Nanobody variants against a DUF4177 domain-containing protein

The target is a DUF4177 domain-containing protein from Bacillaceae.

Target sequence: METKLYYDYCVHKIKGSLDDKGPLAELEKNLKLQGEDGYRLINAIPQVYEGSTESTILIFELEYEDKA

Starting nanobody, numbered sequentially along its chain: QVQLQESGGGLVQPGGSLRLSCAASGRTDGYRVMSWFRQAPGKEREFVAVAMLRSGNTFYADSVQGRFTVSRDDAKNTVYLQMNSLKPEDTAVYYCAIGRRPRRISDYDYWGQGTQVTVSA

Modelled complex:
Amino acid sequence: METKLYYDYCVHKIKGSLDDKGPLAELEKNLKLQGEDGYRLINAIPQVYEGSTESTILIFELEYEDKA
Amino acid sequence: QVQLQESGGGLVQPGGSLRLSCAASGRTDGYRVMSWFRQAPGKEREFVAVAMLRSGNTFYADSVQGRFTVSRDDAKNTVYLQMNSLKPEDTAVYYCAIGRRPRRISDYDYWGQGTQVTVSA
Repeated sequence: METKLYYDYCVHKIKGSLDDKGPLAELEKNLKLQGEDGYRLINAIPQVYEGSTESTILIFELEYEDKA
Repeated sequence: QVQLQESGGGLVQPGGSLRLSCAASGRTDGYRVMSWFRQAPGKEREFVAVAMLRSGNTFYADSVQGRFTVSRDDAKNTVYLQMNSLKPEDTAVYYCAIGRRPRRISDYDYWGQGTQVTVSA
């Protein structure tokens, strides 16, 4: 039986500017929890409105093996 | 050691809903996933849904996406499967499992005894 690598993706949003203490702490907590479940951060996309970051979108990847 | 007890199965008409529960007891702090699998007569046991125990992420088999929702009550160490818009194809014994990685059956160390779900007119 052959196996193949597959990837599951999840998306998380951090509201607010990462300059601020609250959103930065939320980012750090989320990274830890995602990493404990085996997810890797593969992209972070700031959402900017009128020159200010309103949120940051995080895209996580989990690699797994399953039947081809 | 972990023990898993499913409940909530039954007979329901097509289009109906059921909510399954899985209560975990014992030492669960070393595990990363609680999942639902199902097995219809004459078929292999297949993945249905997973709750990731640290991040809170959930994901689903394609066949149930949009109809089933998995959730968790951390205080009760209990995972739920809300099944809506049920179809005859959903008829199976549903198993709860706890393990280390999602989807692959061999990565799950403990399984419940299963609860029957039957969708029939």

Every structure here is a model of the target and binder together, and every binding outcome is a prediction drawn from those models, not a measurement.

1. Q: What does Ser55Trp, in the binder's CDR2, do to the starting design? A: Predicted affinity rises. The starting design has no reliable placement on the target, whereas Trp55 lies against target His12, on a strand, and Asn30, Leu33 and Gln34, on a helix. Its backbone also hydrogen-bonds to target Asp37. The broad indole probably anchors the loop by covering surface that serine cannot reach. This variant becomes the incumbent, the best design so far.

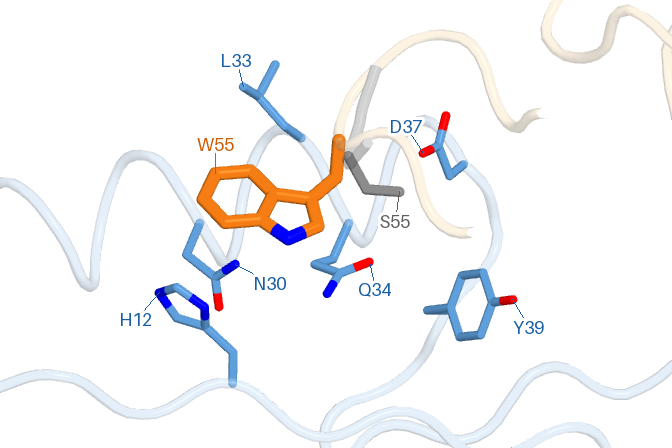
Ser55Trp near target His12, Asn30, Leu33, Gln34 and Asp37, with the old side chain in gray, the new one in orange and target residues in blue. Each close-up shows one of several predicted models, with close polar atoms joined by dashes; the text follows the consensus of the predictions, so the two can differ.

2. Q: How does Arg103Tyr, in CDR3, compare with the incumbent? A: It is a far poorer predicted binder. Arg103 rests against target strand residues Tyr64 and Asp66, but with tyrosine the complex cannot be modeled convincingly. A flexible, positive side chain may suit this aromatic and acidic pair better than a stiff, neutral ring.

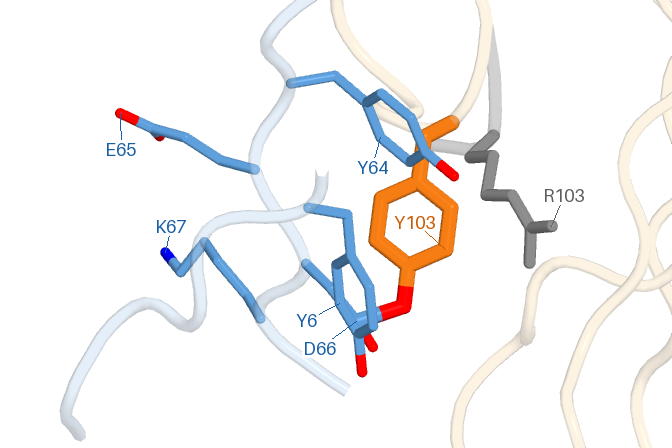
Arg103Tyr beside target Tyr64, Glu65 and Asp66.

3. Q: What follows from Leu53Asn, in CDR2? A: Predicted affinity falls sharply. Leu53 only grazes target Asp37, yet the asparagine variant finds no dependable binding position. So light a contact does not explain the loss; leucine's hydrophobic side chain may help shape the loop.

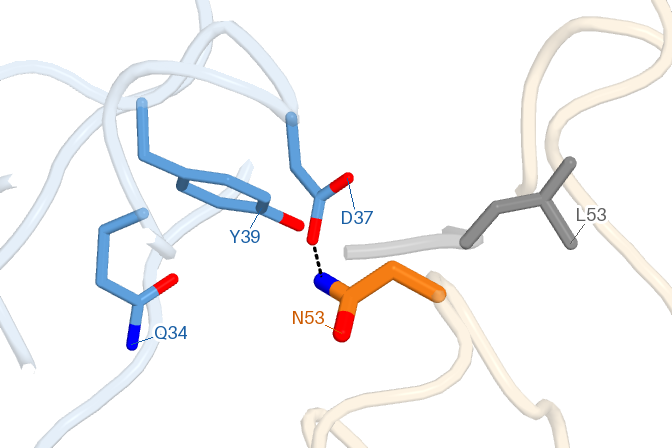
Leu53Asn with target Gln34, Asp37 and Tyr39.

4. Q: How does the calculation treat Asn57Gly, in CDR2? A: The replacement is strongly disfavored. Asn57 sits against target Cys10 and Tyr39 and hydrogen-bonds to Gln34. Glycine has no side chain to offer and may also loosen the loop, either of which could explain why the variant's placement becomes uncertain.

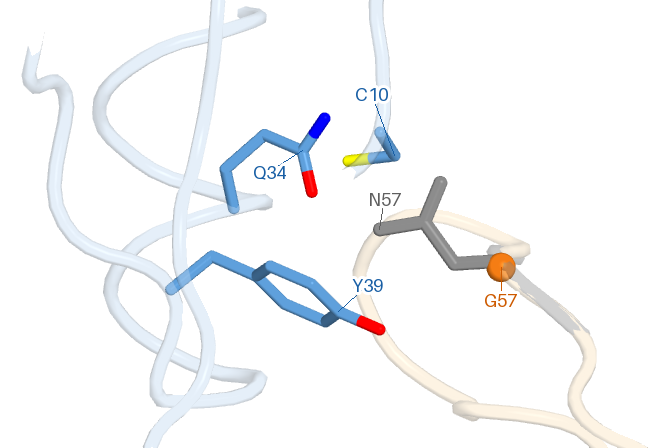
Asn57Gly, overlaid on the earlier design's pose, near target Cys10, Gln34 and Tyr39.

5. Q: What happens with Arg103Gly, in CDR3? A: Predicted affinity falls a long way. The side chain that meets target Tyr64 and Asp66 is gone, and no trustworthy complex emerges. Since both a large ring and no side chain fare badly, arginine's particular reach and charge probably matter here.

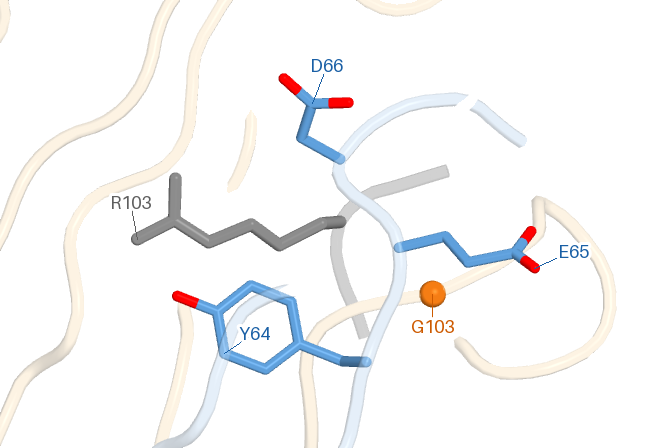
Arg103Gly next to target Tyr64, Glu65 and Asp66.

6. Q: What is the effect of Phe59Lys, in CDR2? A: The result is a much poorer predicted binder. Phe59 lies against target strand residues Asp8 and Leu62, while the lysine variant has no settled pose. An aspartate neighbor might seem to invite a positive charge, but the site appears to prefer a nonpolar side chain, perhaps because lysine's charged tip is costly to shield from water.

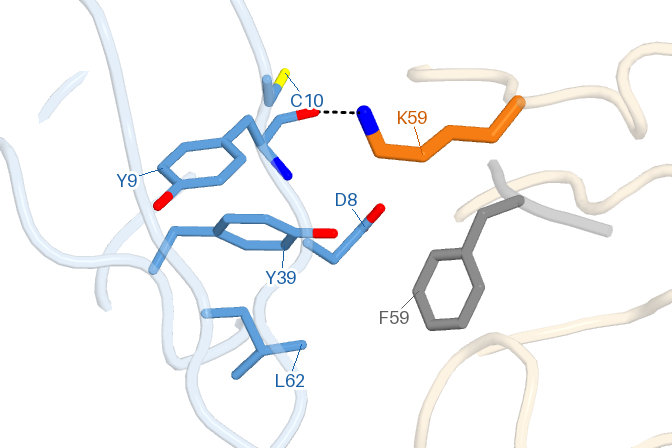
Phe59Lys among target Asp8, Cys10, Tyr39 and Leu62.

7. Q: How does Arg54Tyr, in CDR2, fare? A: It is disfavored by the calculation. Arg54 contacts Leu33, Glu36 and Asp37 on the target helix, forming a salt bridge with Glu36 and a backbone hydrogen bond to Asp37. With tyrosine, the binder cannot be placed reliably. The lost charge need not be the cause, as the long, rigid phenol may simply fit this part of the helix poorly.

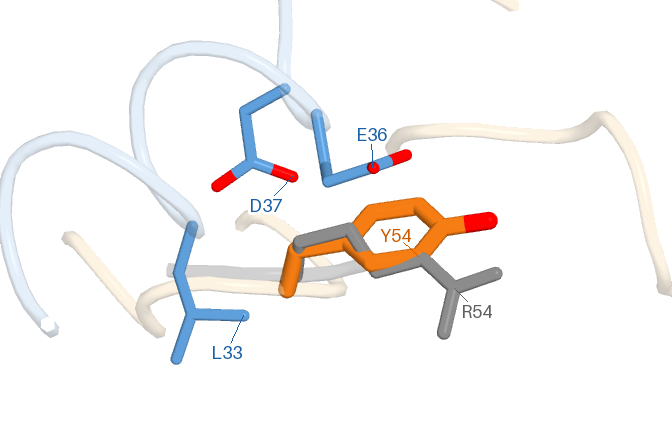
Arg54Tyr with target Leu33, Glu36 and Asp37.

8. Q: What does Arg32Lys, in CDR1, change? A: Predicted affinity falls steeply. Arg32 hydrogen-bonds to the backbone of target Glu36, near the end of the helix, and the lysine variant yields no credible complex. Positive charge is retained, so the site probably depends on the length and hydrogen-bonding geometry of arginine, with its flat guanidinium group.

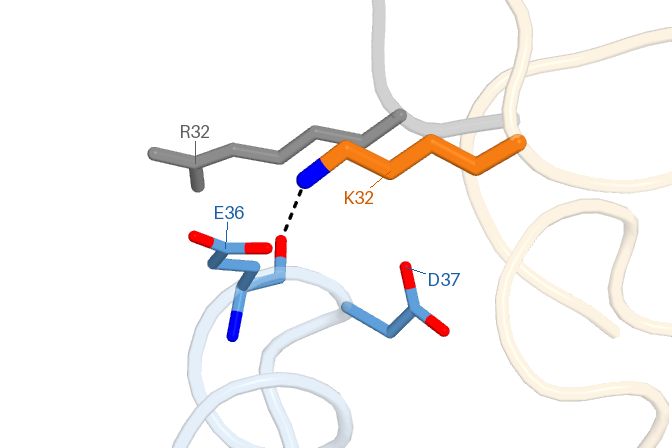
Arg32Lys near target Glu36 and Asp37.

9. Q: Where does Phe59Arg, in CDR2, stand against the incumbent? A: It is heavily disfavored by the calculation. The contacts of Phe59 with target Asp8 and Leu62 give way to an uncertain placement. Arginine and lysine behave alike, strengthening the inference that this position wants nonpolar surface despite the nearby acid.

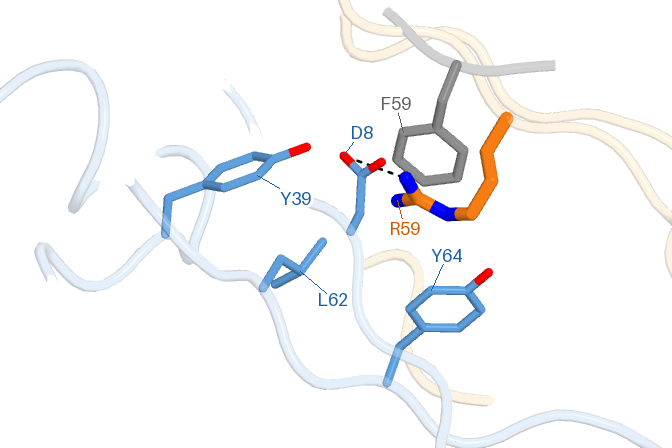
Phe59Arg alongside target Asp8, Tyr39, Leu62 and Tyr64.

10. Q: What comes of Trp55Asn, in CDR2? A: This variant is a far poorer predicted binder. Tryptophan spans target His12, Asn30, Leu33 and Gln34 while its backbone bonds to Asp37; with asparagine, no stable arrangement is found. Like the original serine, asparagine is small and polar, and it presumably covers too little of this patch.

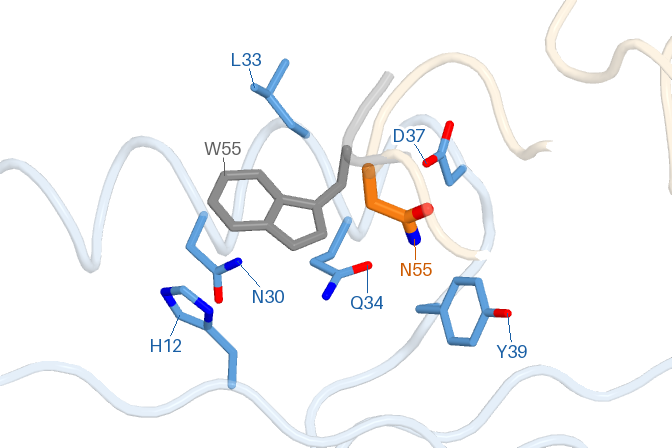
Trp55Asn, superimposed on the earlier design's pose, with target His12, Asn30, Leu33, Gln34 and Asp37.

11. Q: How does predicted affinity respond to Met52Ser, in CDR2? A: It falls substantially. Met52 nestles against target Asp37 and the loop residue Tyr39, whereas the serine variant cannot be positioned with confidence. Serine is likely too short and polar to stand in for methionine against the tyrosine ring.

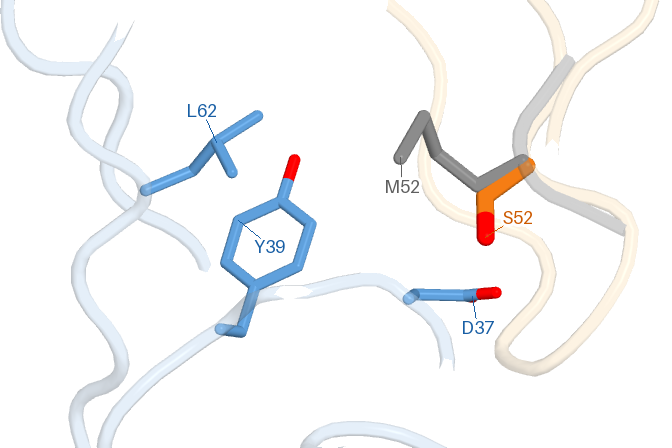
Met52Ser, laid onto the earlier design's pose, near target Asp37, Tyr39 and Leu62.

12. Q: And what of Met52Leu, at the same CDR2 position? A: The calculation strongly disfavors it too. Leucine is hydrophobic and close to methionine in size, yet no reliable pose replaces the one in which Met52 meets target Asp37 and Tyr39. Nonpolar character alone seems insufficient, and the fit may require methionine's unbranched, flexible chain.

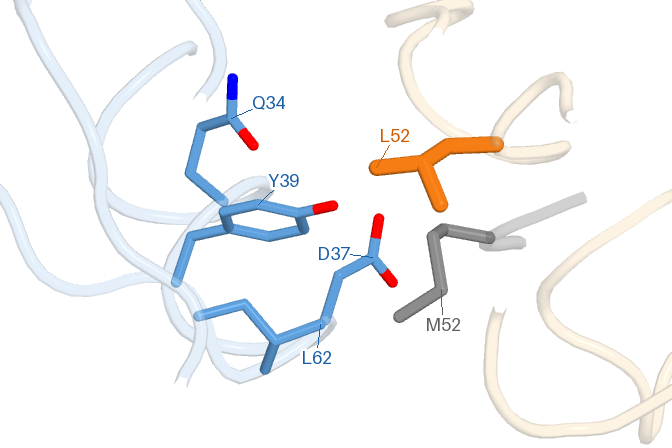
Met52Leu with target Gln34, Asp37, Tyr39 and Leu62.

13. Q: What does the calculation make of Gly56Trp, in CDR2? A: Predicted affinity falls by a wide margin. Gly56 hydrogen-bonds through its backbone to target Asp37, and the tryptophan variant has no convincing placement. The indole may crowd the interface, or the loop may need a backbone bend that glycine adopts most easily. What suits position 55 does not transfer to its neighbor.

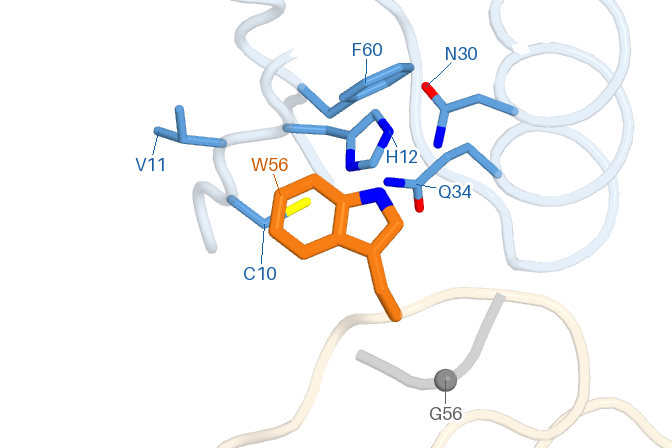
Gly56Trp, overlaid on the earlier design's pose, near target Cys10, His12, Asn30 and Gln34.

14. Q: How does Arg54Glu, in CDR2, turn out? A: It gives a much poorer predicted binder. Where Arg54 leans on target Leu33, pairs with Glu36 and bonds through its backbone to Asp37, glutamate leaves the complex ill defined. Repulsion is the likely reason, since the replacement would bring a negative charge up to acidic Glu36 and Asp37.

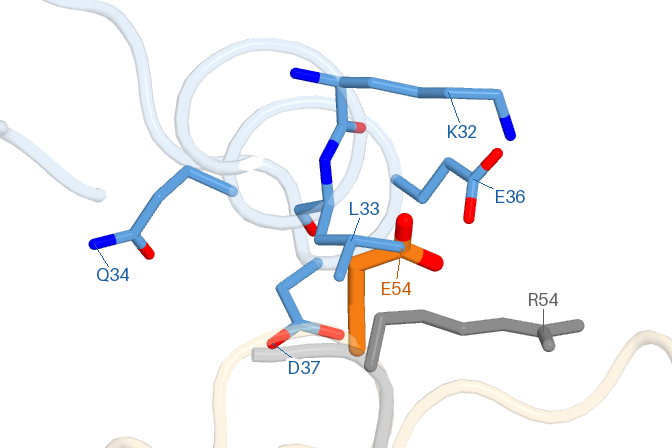
Arg54Glu, set on the earlier design's pose, beside target Leu33, Glu36 and Asp37.

15. Q: What is the outcome of Arg32Tyr, in CDR1? A: The variant is sharply disfavored by the calculation. Arg32 donates a hydrogen bond to the backbone of target Glu36, while with tyrosine the binder's position is unresolved. Tyrosine and lysine can both donate hydrogen bonds, but apparently neither does so with the geometry this site needs.

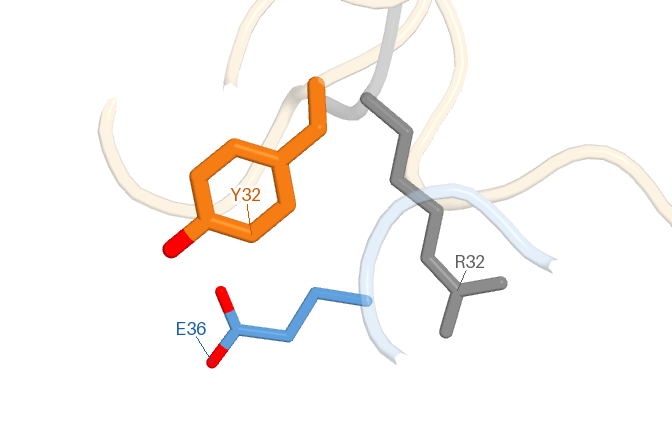
Arg32Tyr near target Glu36.

16. Q: What follows from Arg54His, in CDR2? A: Predicted affinity rises. His54 keeps arginine's contacts with target Leu33, Glu36 and Asp37, including the backbone hydrogen bond to Asp37. It gives up the salt bridge with Glu36 but makes a further hydrogen bond to Asp37, and binder Pro102 in CDR3 now meets target Tyr64. The salt bridge is therefore dispensable, and the compact imidazole probably suits this helix surface better than arginine or the larger tyrosine ring. The design with Trp55 and His54 becomes the incumbent.

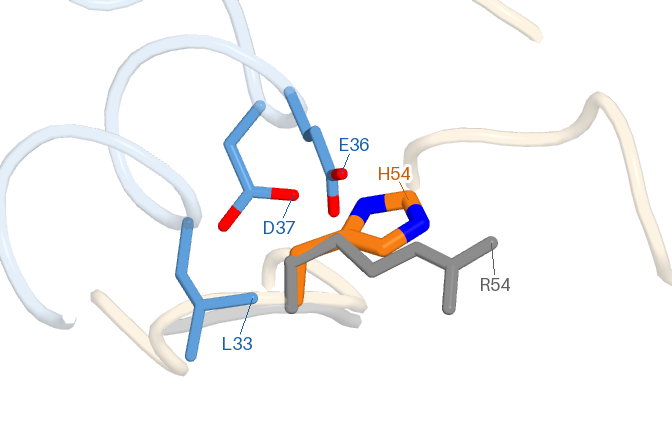
Arg54His with target Leu33, Glu36 and Asp37.

17. Q: How does Leu53Tyr, in CDR2, compare with this incumbent? A: It is a poorer predicted binder. Like leucine, Tyr53 only brushes target Asp37. Elsewhere, binder Phe59 gains contact with target Tyr39 and binder Arg103 forms a salt bridge with target Asp8, while binder Pro102 loses touch with target Tyr64. These shifts do not clearly explain the decline. Taken with the asparagine variant, they suggest that Leu53 acts indirectly, by helping position the binding loops.

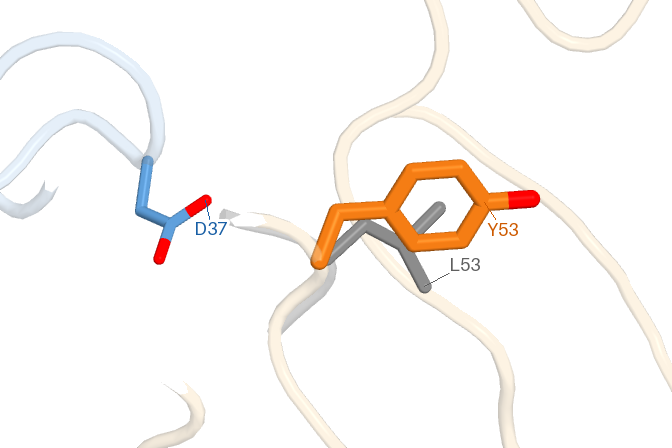
Leu53Tyr beside target Asp37.

18. Q: What happens with Phe59Met, in CDR2? A: Predicted affinity rises greatly. In the incumbent, Phe59 rests only against target Asp8; Met59 keeps that contact and also reaches Tyr64. Methionine is flexible like lysine and arginine but uncharged, which plausibly lets it settle against the strands more closely than a rigid ring, without the cost of burying a charge. Met59 joins Trp55 and His54 in the new incumbent.

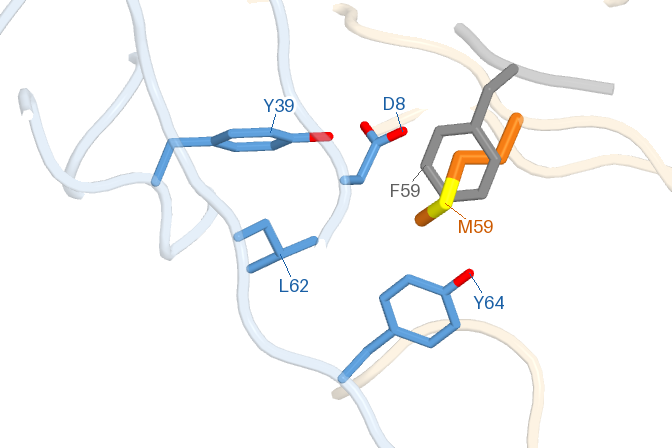
Phe59Met among target Asp8, Tyr39, Leu62 and Tyr64.

19. Q: What does Asp107Thr, in CDR3, do? A: Predicted affinity is essentially unchanged. Neither aspartate nor threonine makes a lasting contact with the target, which probably explains why removing this charge matters so little. The incumbent stays, with Asp107.

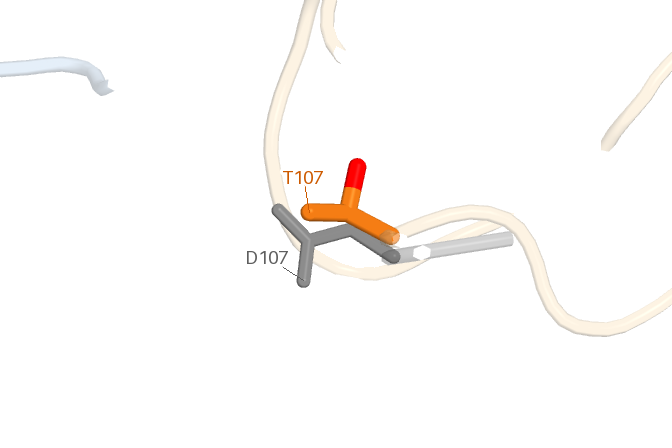
Asp107Thr, with no target residue close enough to be drawn.

The best design overall carries Arg54His + Ser55Trp + Phe59Met. It is a far better predicted binder than the starting nanobody, and its interface is modeled with confidence.

Final sequence: QVQLQESGGGLVQPGGSLRLSCAASGRTDGYRVMSWFRQAPGKEREFVAVAMLHWGNTMYADSVQGRFTVSRDDAKNTVYLQMNSLKPEDTAVYYCAIGRRPRRISDYDYWGQGTQVTVSA

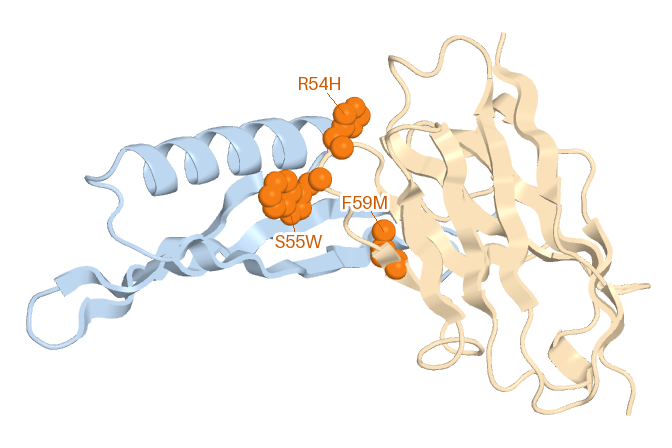
The whole final complex, with the target in pale blue, the binder in pale orange and the side chains that differ from the start as orange spheres.

What, then, does this target want from a binder? The predictions favor an interface led by CDR2 and organized around target Asp37, which hydrogen-bonds to the backbone of binder Leu53, His54 and Trp55. They favor a broad aromatic at binder position 55, spanning target His12 and the helix, and a compact, hydrogen-bonding histidine at 54. Flexible, uncharged methionines are preferred at 52, against target Asp37 and Tyr39, and at 59, against target Asp8 and Tyr64. The binder's Asn57 is worth keeping for its contacts with target Cys10, Gln34 and Tyr39, as are Leu53 and Gly56, probably for the shape of the loop.

Beyond CDR2, the predictions favor arginine at binder position 32, bonded to the backbone of target Glu36, and at 103, where it lies against target Tyr64 and forms a salt bridge with Asp66 in the final model. Binder Pro102 sits on target Leu62 and Tyr64, and binder Arg104 forms a salt bridge with target Glu65, although neither position is tested by replacement.

On the binder, the calculations argue against small polar residues at 52, 53 and 55, tyrosine at 32, 53, 54 and 103, tryptophan at 56, glycine at 57 and 103, negative charge at 54 and positive charge at 59. Even the conservative Arg32Lys and Met52Leu are strongly disfavored, which suggests that this target selects for side-chain shape as well as charge and hydrophobicity.